Interviewer: Let's start with the two chains. The target is chitooligosaccharide deacetylase from an unclassified alphaproteobacterium, possibly just one domain of it, and the binder is a 73-residue minibinder.
Target sequence: MPSPYFVTTDFIDAGGENYMSWDQLRELSSSGVVIGTLGASYRHLVSLNESEVAADIAQANQRFMDKIGVIPELFAYPFGEYSADLQKIITRYRYSAAFGQHLGVIYPGAGSASNC
Starting binder sequence: SALARRALAMFKKYAPSFLRNAGYGPVLVEGKDLKVENPRQDPNDPRTFYYDVRLRDKKTGEEEIHRLFMTLL

In silico complex, binder last:
């Protein structure tokens, strides 16, 4: 069963080692494989203002539409980084889920609490 | 809960792809056993869930644990 792929559009455009081509991604998408987005430029989005984040997302979505005819419904945060402000921005788009990496998680449970 | 079950099912489906592509370099999950463990809900955001993803190399037995989250939108 094919697994989904999260894609940074600038990396596919550049054609670097270890990245699929747009043609390969289009073939996977048309066969039913889910394509997720990592945005356009793999920037630290948490350090950007709202218009810069929106521009990165818009650039990536335009490339997905131009190249494979769909806009991904799954988002992944570059570097796994998020913030409350970034989450609020992401909710303005039609993504069904967002993925990231977490540090310093507080674990609810008996006798246990920690921060990083 | 129905939300927690839905979140876990979605996370298990997409976590390998996320690890492969999301800032770990070319994280190779091939040749490794993958387990999703310790699901827990964010106490301040009921749509956000955290998971420990254990990768164990089938040849060497060496393990990595990645602490990931997913927010249902």
């Amino acid at each position: 069963m094919p697994s989904p792929y999260f894609v940074t559009t600038d990396f596919i455009d550049a054609g670097g080692e270890n990245y699929m081509s747009w043609d390969q991604l289009r073939e996977l998408s048309s066969s039913g494989v889910v394509i997720g987005t990592l945005g356009a430029s793999y920037r630290h989005l948490v350090s950007l203002n709202e218009s810069e984040v929106a521009a990165d997302i818009a650039q990536a979505n335009q490339r997905f539409m131009d190249k494979i005819g769909v806009i991904p419904e799954l988002f992944a945060y570059p570097f796994g980084e998020y913030s409350a402000d970034l989450q609020k921005i992401i909710t303005r788009y039609r993504y069904s889920a967002a993925f990231g990496q977490h540090l310093g998680v507080i674990y609810p449970g008996a006798g246990s609490a920690s921060n990083c | 809960s129905a939300l927690a079950r839905r979140a876990l099912a979605m996370f298990k489906k997409y976590a390998p792809s996320f690890l492969r592509n999301a800032g770990y370099g070319p994280v190779l999950v091939e040749g490794k056993d993958l387990k999703v463990e310790n699901p827990r809900q964010d106490p301040n955001d009921p749509r956000t869930f955290y998971y420990d993803v254990r990768l164990r190399d089938k040849k060497t037995g060496e393990e990595e644990i990645h602490r990931l989250f997913m927010t249902l939108l």
Where do they meet?

Designer: On the target, the site centres on strand residues Phe6, Leu74, Ala76 and Ala97 to Gln101. Loops surround them: Pro2 to Pro4, Tyr77 to Tyr82, and His102 to Pro108. The binder covers this with its first helix, through Phe11, Tyr14, Ser17, Phe18 and Asn21, and with its third strand, residues 67 to 71, which pairs backbone to backbone with the target's edge strand. Every structure and every outcome we discuss is computed, not measured, so any effect on binding is a prediction.

Interviewer: The first mutant has two mutations: tryptophan in place of Tyr14 and tyrosine in place of Phe69. What do the old residues do?

Designer: On the binder's helix, Tyr14 packs against the target's Pro4, Val34, Leu74 and Phe99. On its third strand, Phe69 packs on Tyr77, Tyr82, Phe99, Gly100 and Gln101, and its backbone pairs with Gly100. The mutant ranks worse than the template, which stays as it is. The model gives no reliable placement for either new side chain, so the contacts can't explain the result or divide the blame.

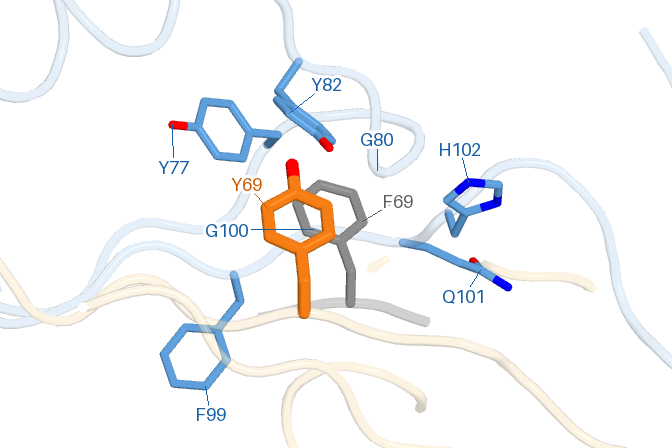
Tyrosine in place of the binder's Phe69, with the old side chain in gray, the new one in orange and target residues including Tyr77, Tyr82, Gly100 and Gln101 in blue. The close-ups each come from a single predicted structure, whose polar contacts are dashed; the description keeps to bonds found in a majority of the models.

Interviewer: Next, tyrosine in place of Phe11 and arginine in place of Leu72.

Designer: Phe11, on the helix, packs on the target's Phe99. Leu72, at the end of the third strand, only grazes Ser96. This mutant is less likely to bind than the template, by the model, and is dropped. Again there is no trustworthy pose to read, so the cause stays open.

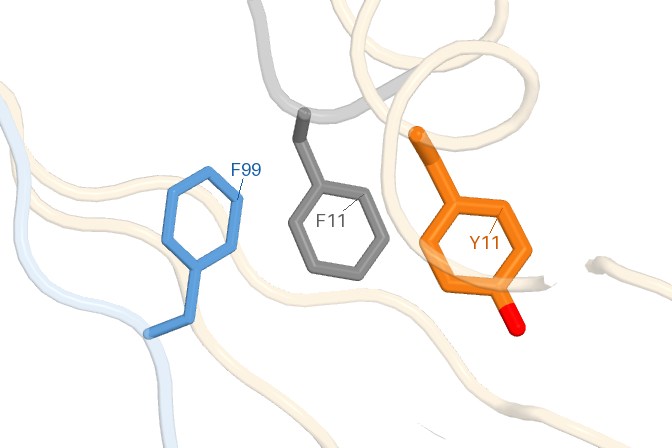
Tyrosine in place of the binder's Phe11, beside the target's Phe99.

Interviewer: Now tyrosine in place of Phe18, together with tyrosine in place of Phe69.

Designer: Phe18 sits on the helix against the target's Phe6, Ala76, Phe99 and Gly100, and Phe69 has the strand contacts I described. The pair comes out behind the template in the prediction, so both phenylalanines stay. The new contacts can't be read with any confidence, and I can't offer a reason.

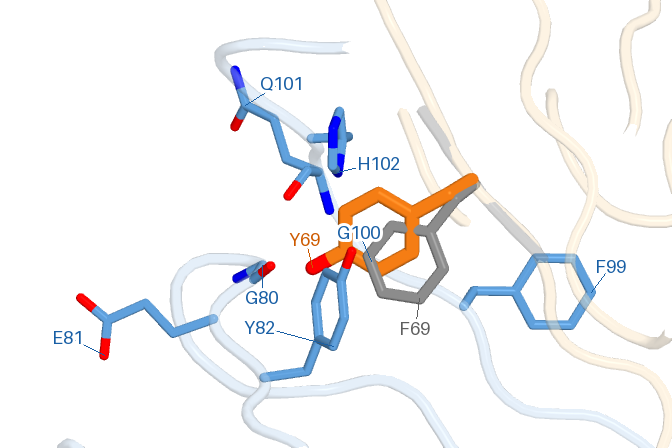
Tyrosine in place of the binder's Phe69, laid onto the earlier design's pose, near the target's Tyr82, Gly100, Gln101 and His102.

Interviewer: The next mutant puts glycine in place of Ser17 and lysine in place of Arg20.

Designer: Ser17 looks useful: its side chain hydrogen-bonds to the backbone of the target's Pro4, Tyr5 and Phe6, and it packs on Pro4 and Phe6. Arg20, one helical turn on, lightly touches Ser3, Pro4 and Tyr5. Yet the mutant ranks better, and both mutations enter the template. Gly17 keeps only a faint touch on Phe6, and Lys20 has no lasting contact with the target. The contacts shrink while the ranking improves, so they don't explain the gain.

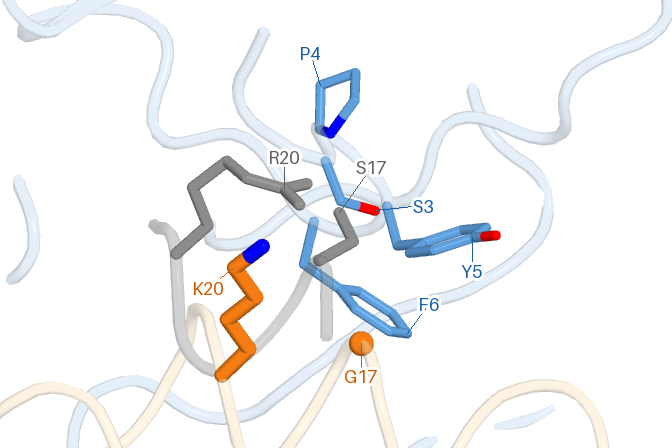
Glycine in place of the binder's Ser17 and lysine in place of Arg20, near the target's Ser3, Pro4, Tyr5 and Phe6.

Interviewer: On that template, aspartate in place of Glu63 and glutamate in place of Arg67.

Designer: Both are on the third strand. Glu63 has no steady target contact, while Arg67 packs on His102 and pairs with it through the backbone. The mutant is predicted to bind more weakly, and the template is unchanged. Glu67 keeps both contacts with His102. What disappears is in the binder's loop: Gly23's backbone hydrogen bond to Tyr42 and Tyr24's packing on Phe79. Reversing the charge at 67 may contribute, but Asp63 came with it.

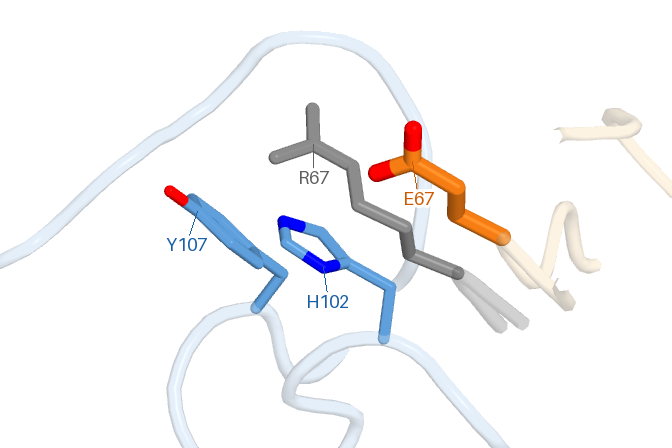
Glutamate in place of the binder's Arg67, near the target's His102 and Tyr107.

Interviewer: Glutamine in place of Tyr14, with glycine in place of Leu19?

Designer: Tyr14 now packs on Val34, Leu74 and Phe99 of the target. Leu19, also on the helix, has no steady contact there. The mutant ranks far worse and is discarded. No dependable pose comes with it. Glycine tends to loosen a helix, which may play a part, but the two mutations can't be separated.

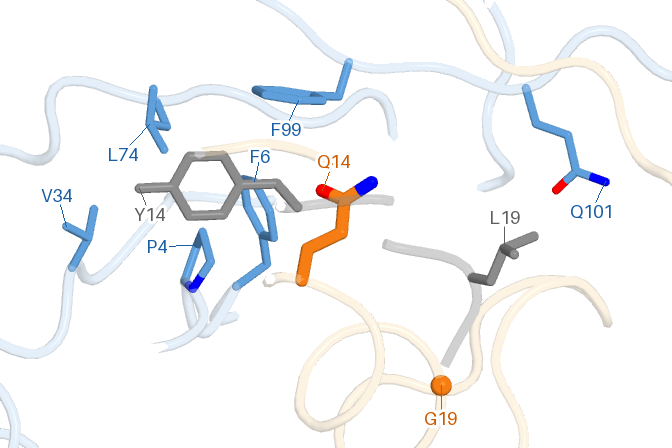
Glutamine in place of the binder's Tyr14 and glycine in place of Leu19, near the target's Pro4, Val34, Leu74 and Phe99.

Interviewer: Then isoleucine at two positions, in place of Phe18 and of Leu72.

Designer: Phe18 fills the patch formed by the target's Phe6, Ala76, Phe99 and Gly100, and Leu72 just brushes Ser96. Predicted binding falls a long way, and the template keeps both residues. The pose is too uncertain to interpret. Isoleucine is smaller than phenylalanine and has no aromatic ring, so a poorer fit at 18 is plausible, though unproven.

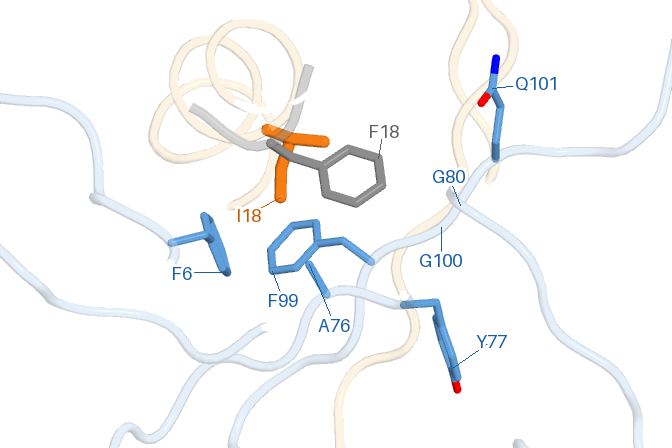
Isoleucine in place of the binder's Phe18, near the target's Phe6, Ala76, Phe99 and Gly100.

Interviewer: The following mutant has glutamine in place of Lys20 and aspartate in place of Gly23.

Designer: Lys20 makes no steady contact. Gly23, in the loop after the helix, gives a backbone hydrogen bond to the target's Tyr42. The mutant ranks about level with the template, so neither mutation is kept. Asp23 retains that bond and adds packing on the target's own Phe11, Leu38 and Tyr42, while the whole pose shifts. The extra contacts bring no predicted advantage.

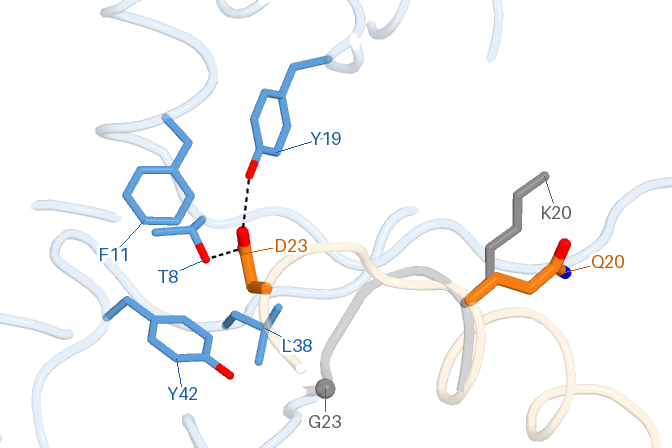
Aspartate in place of the binder's Gly23 and glutamine in place of Lys20, with the old binder laid onto the new pose, near the target's Phe11, Leu38 and Tyr42.

Interviewer: Arginine in place of Tyr14 and lysine in place of Leu73?

Designer: Tyr14 packs on Val34, Leu74 and Phe99. Leu73, at the binder's tail, packs on Thr91, Tyr95 and Ala97 and pairs through its backbone with Ser96. In the prediction there is little to choose between mutant and template, and the template stands. Arg14 lies on Pro4, Leu74 and Phe99. Lys73 keeps the backbone pairing and packs on Arg94, Tyr95 and Ser96. Long side chains can reach across a greasy surface, which may be why so much contact survives.

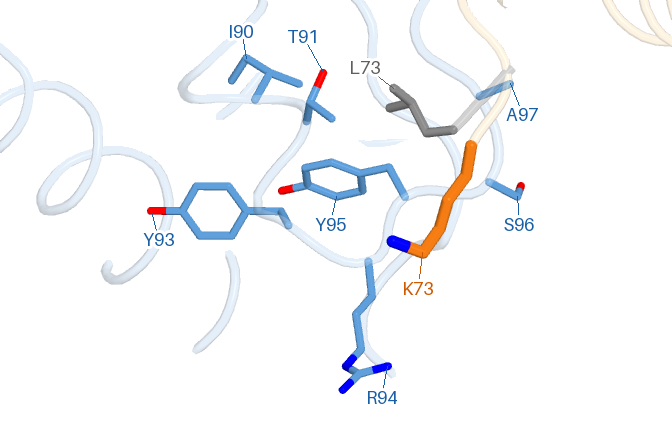
Lysine in place of the binder's Leu73, near the target's Thr91, Arg94, Tyr95, Ser96 and Ala97.

Interviewer: Here tyrosine replaces Phe18 and Phe69 again, this time on a template carrying Gly17 and Lys20.

Designer: The old contacts are the same as before: Phe18 against Phe6, Ala76, Phe99 and Gly100, and Phe69 against Tyr77, Tyr82, Phe99, Gly100 and Gln101. This time the pair comes out ahead, and both tyrosines join the template. Tyr18 keeps its patch and adds Gln101. Tyr69 gives up Phe99, but its side chain hydrogen-bonds to the backbone of Gly80 and Tyr82. Elsewhere, Tyr24 gains a backbone bond to Gln101, Thr48 a hydrogen bond to Gln87, and Ile65 packing on Ile106. The added polar contacts may help, but the pair alone doesn't say which tyrosine matters.

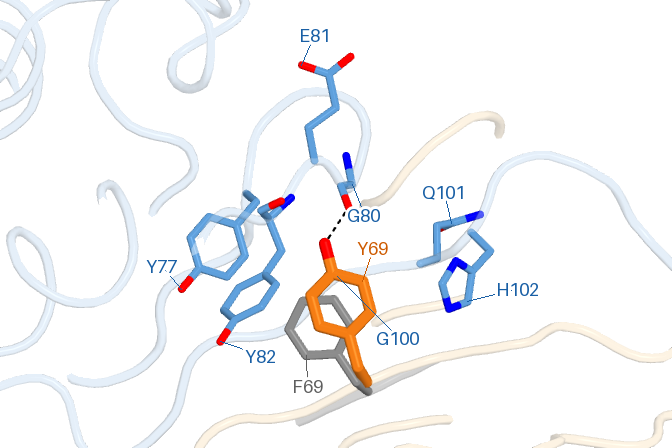
Tyrosine in place of the binder's Phe69, near the target's Tyr77, Gly80, Tyr82, Gly100 and Gln101.

Interviewer: A single mutation next: phenylalanine in place of Tyr69.

Designer: That removes the side-chain bonds to the backbone of Gly80 and Tyr82. The mutant is about as likely to bind as the template, by the model, and Tyr69 stays. Phe69 packs on Phe99 again and keeps its backbone pairing with Gly100. Contacts from Glu63, Glu64 and Ile65 to the target's 106 to 108 loop drop out. So the hydroxyl at 69 isn't shown to drive the earlier gain; aromatic packing may be enough here.

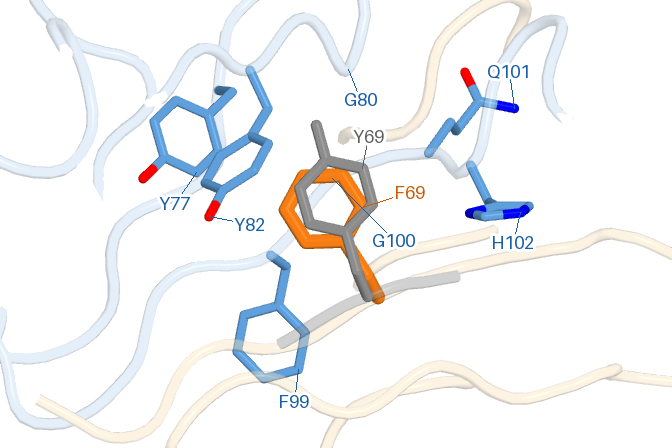
Phenylalanine in place of the binder's Tyr69, near the target's Gly80, Tyr82, Phe99 and Gly100.

Interviewer: Asparagine in place of Tyr14, on its own?

Designer: Tyr14 is packing on Pro4, Leu74 and Phe99. The mutant is predicted to bind more tightly, and Asn14 becomes part of the template. It still touches Pro4 and Phe99 but lets go of Leu74, while Tyr69 gains packing on His102. Perhaps a smaller, polar residue is better suited to this spot, though the contacts alone wouldn't have foretold it.

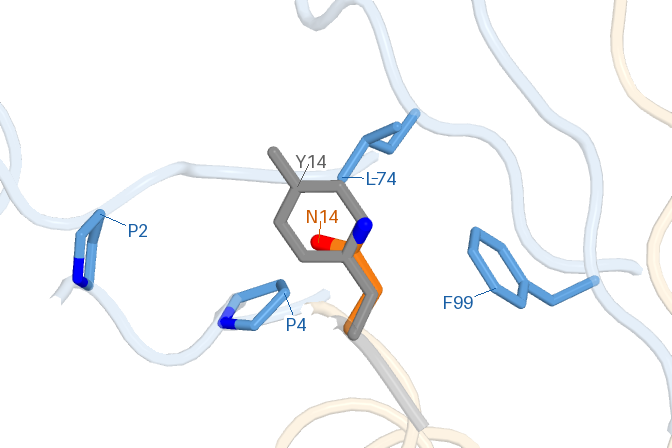
Asparagine in place of the binder's Tyr14, near the target's Pro4, Leu74 and Phe99.

Interviewer: Now leucine in place of Asn21 and asparagine in place of Tyr69.

Designer: Asn21, late in the helix, hydrogen-bonds through its side chain to the backbone of Pro4 and Phe6 and packs on Tyr5. Tyr69 reaches Tyr77, Tyr82, Gly100, Gln101 and His102, with its side-chain bonds to Gly80 and Tyr82. The mutant ranks far worse, and both residues stay. Leu21 packs on Phe6 and Leu38 but can't hydrogen-bond through its side chain. Asn69 bonds to Tyr82 and keeps the Gly100 pairing, but loses most of the packing. Ala22 and Tyr24 lose contacts too. Either loss could weigh heavily; together they can't be ranked.

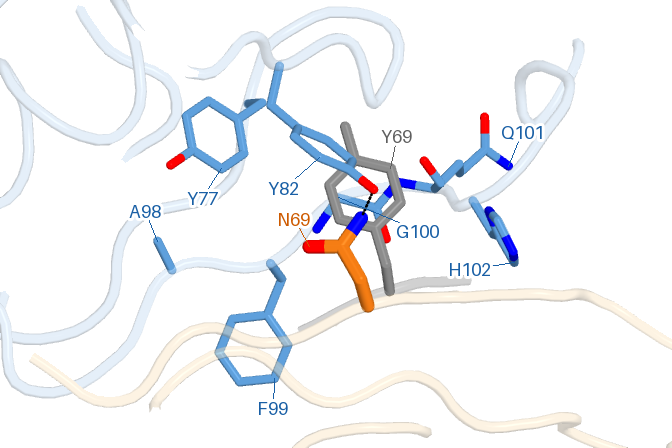
Asparagine in place of the binder's Tyr69, near the target's Tyr77, Tyr82, Gly100, Gln101 and His102.

Interviewer: Phenylalanine in place of Asn14?

Designer: Asn14 packs on Pro4 and Phe99. With phenylalanine there, the mutant is predicted to bind more weakly than the template, so asparagine holds its place. Phe14 recovers the contact with Leu74 that Tyr14 once had. More greasy contact evidently doesn't pay here, perhaps because the position does better with something less bulky.

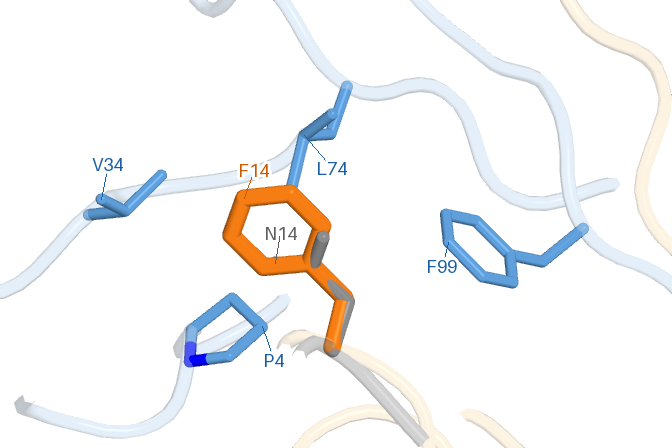
Phenylalanine in place of the binder's Asn14, near the target's Pro4, Val34, Leu74 and Phe99.

Interviewer: And tryptophan in place of Tyr18?

Designer: Tyr18 packs on Phe6, Ala76, Phe99, Gly100 and Gln101. The mutation is predicted to diminish binding severely, and Tyr18 remains. Trp18 holds four of those contacts and loses Ala76. Tyr24 and Tyr69 pick up some new contacts, while Tyr24 leaves Leu103. The likely reason is size: tryptophan may be too large for this patch.

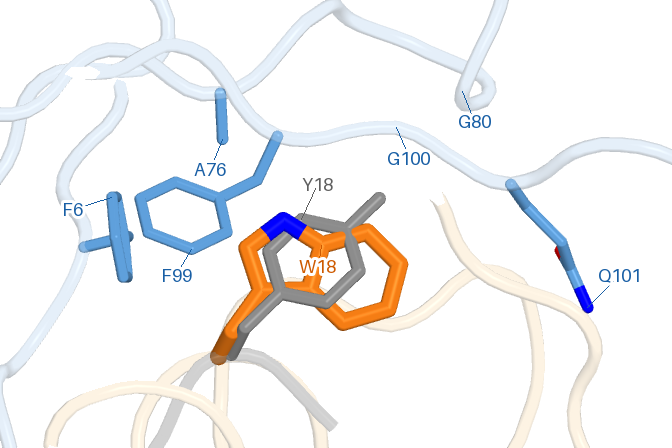
Tryptophan in place of the binder's Tyr18, near the target's Phe6, Ala76, Phe99, Gly100 and Gln101.

Interviewer: Tyrosine in place of Met10, with alanine in place of Asn14?

Designer: Met10, early in the helix, only skims Ser96 and Ala97; Asn14 packs on Pro4 and Phe99. The mutant ranks no differently from the template to speak of, and neither mutation is adopted. Tyr10 packs on Met1, Leu74 and Ala97, and Ala14 keeps both of Asn14's contacts. But Asn21 loses its side-chain bond to the backbone of Pro4, which may offset what Tyr10 gains.

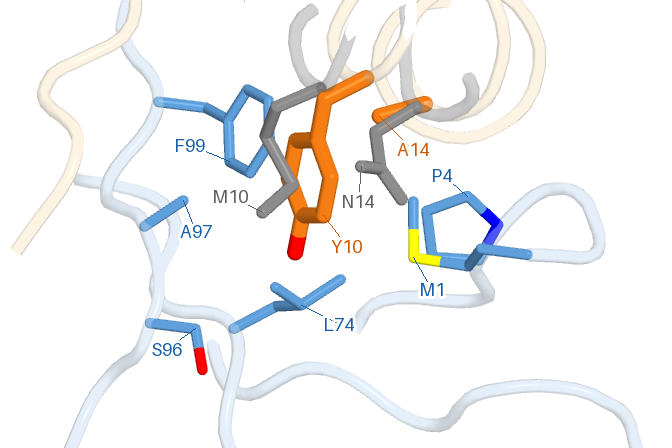
Alanine in place of the binder's Asn14 and tyrosine in place of Met10, near the target's Met1, Pro4, Leu74, Ala97 and Phe99.

Interviewer: Leucine in place of Tyr24, and arginine in place of Lys35?

Designer: Tyr24, in the loop after the helix, packs on Phe79 and Leu103 and gives a backbone hydrogen bond to Gln101. Lys35, on the binder's first strand, has no steady contact. The mutant is more likely to bind, by the model, and both mutations are carried forward. Leu24 keeps all of those contacts and adds packing on Gln101; Arg35 still touches nothing steadily. A greasy leucine suits Phe79 and Leu103, but Arg35's share is unknown.

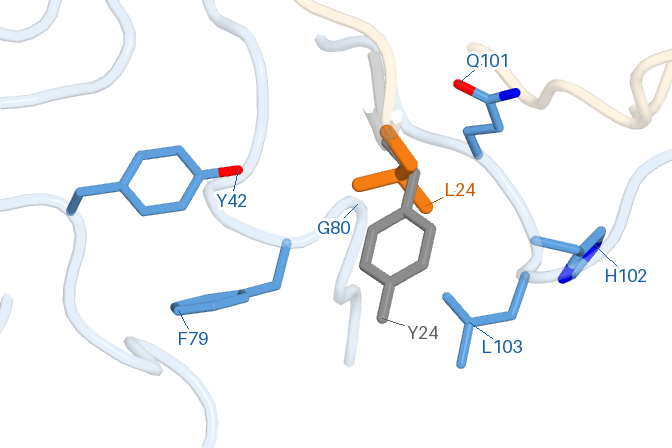
Leucine in place of the binder's Tyr24, near the target's Phe79, Gln101 and Leu103.

Interviewer: So which design stands as the overall best?

Designer: This last template, which ranks far better than the start. It carries Asn14, Gly17, Tyr18, Lys20, Leu24, Arg35 and Tyr69.
Final binder sequence: SALARRALAMFKKNAPGYLKNAGLGPVLVEGKDLRVENPRQDPNDPRTFYYDVRLRDKKTGEEEIHRLYMTLL

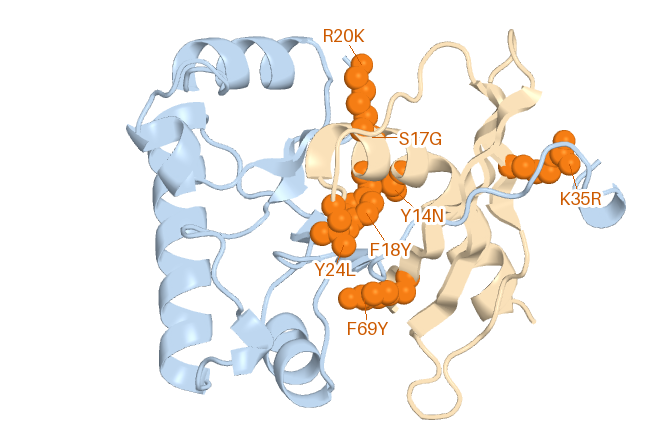
The whole final complex, with the target in pale blue, the binder in pale orange and the side chains that differ from the start as orange spheres.

Interviewer: What does this target want from a binder?

Designer: The predictions favor a strand that pairs with the target's 96 to 102 edge, beside a helix that covers Phe6 and Phe99. At 18, they favor a mid-sized aromatic: tryptophan alone does far worse, and isoleucine does too, though alongside another mutation. At 69, tyrosine and phenylalanine rank level, while asparagine appears only in a pair that falls far behind.

At 14, asparagine beats both tyrosine and phenylalanine. Polarity alone isn't the rule, since glutamine sits in a failing pair and alanine in one that ranks level. Asn21 is worth keeping for its side-chain bonds to the target's backbone near Pro4, though its replacement was never tried alone. At 24, leucine is favored against Phe79 and Leu103, with Arg35 sharing the credit.

Avoid reversing the charge at 67, with the caution that Asp63 came along. And avoid judging by contact alone: Gly17 and Lys20 arrive with fewer contacts and a better ranking, and the two tyrosines fall behind on one template and come out ahead on the next.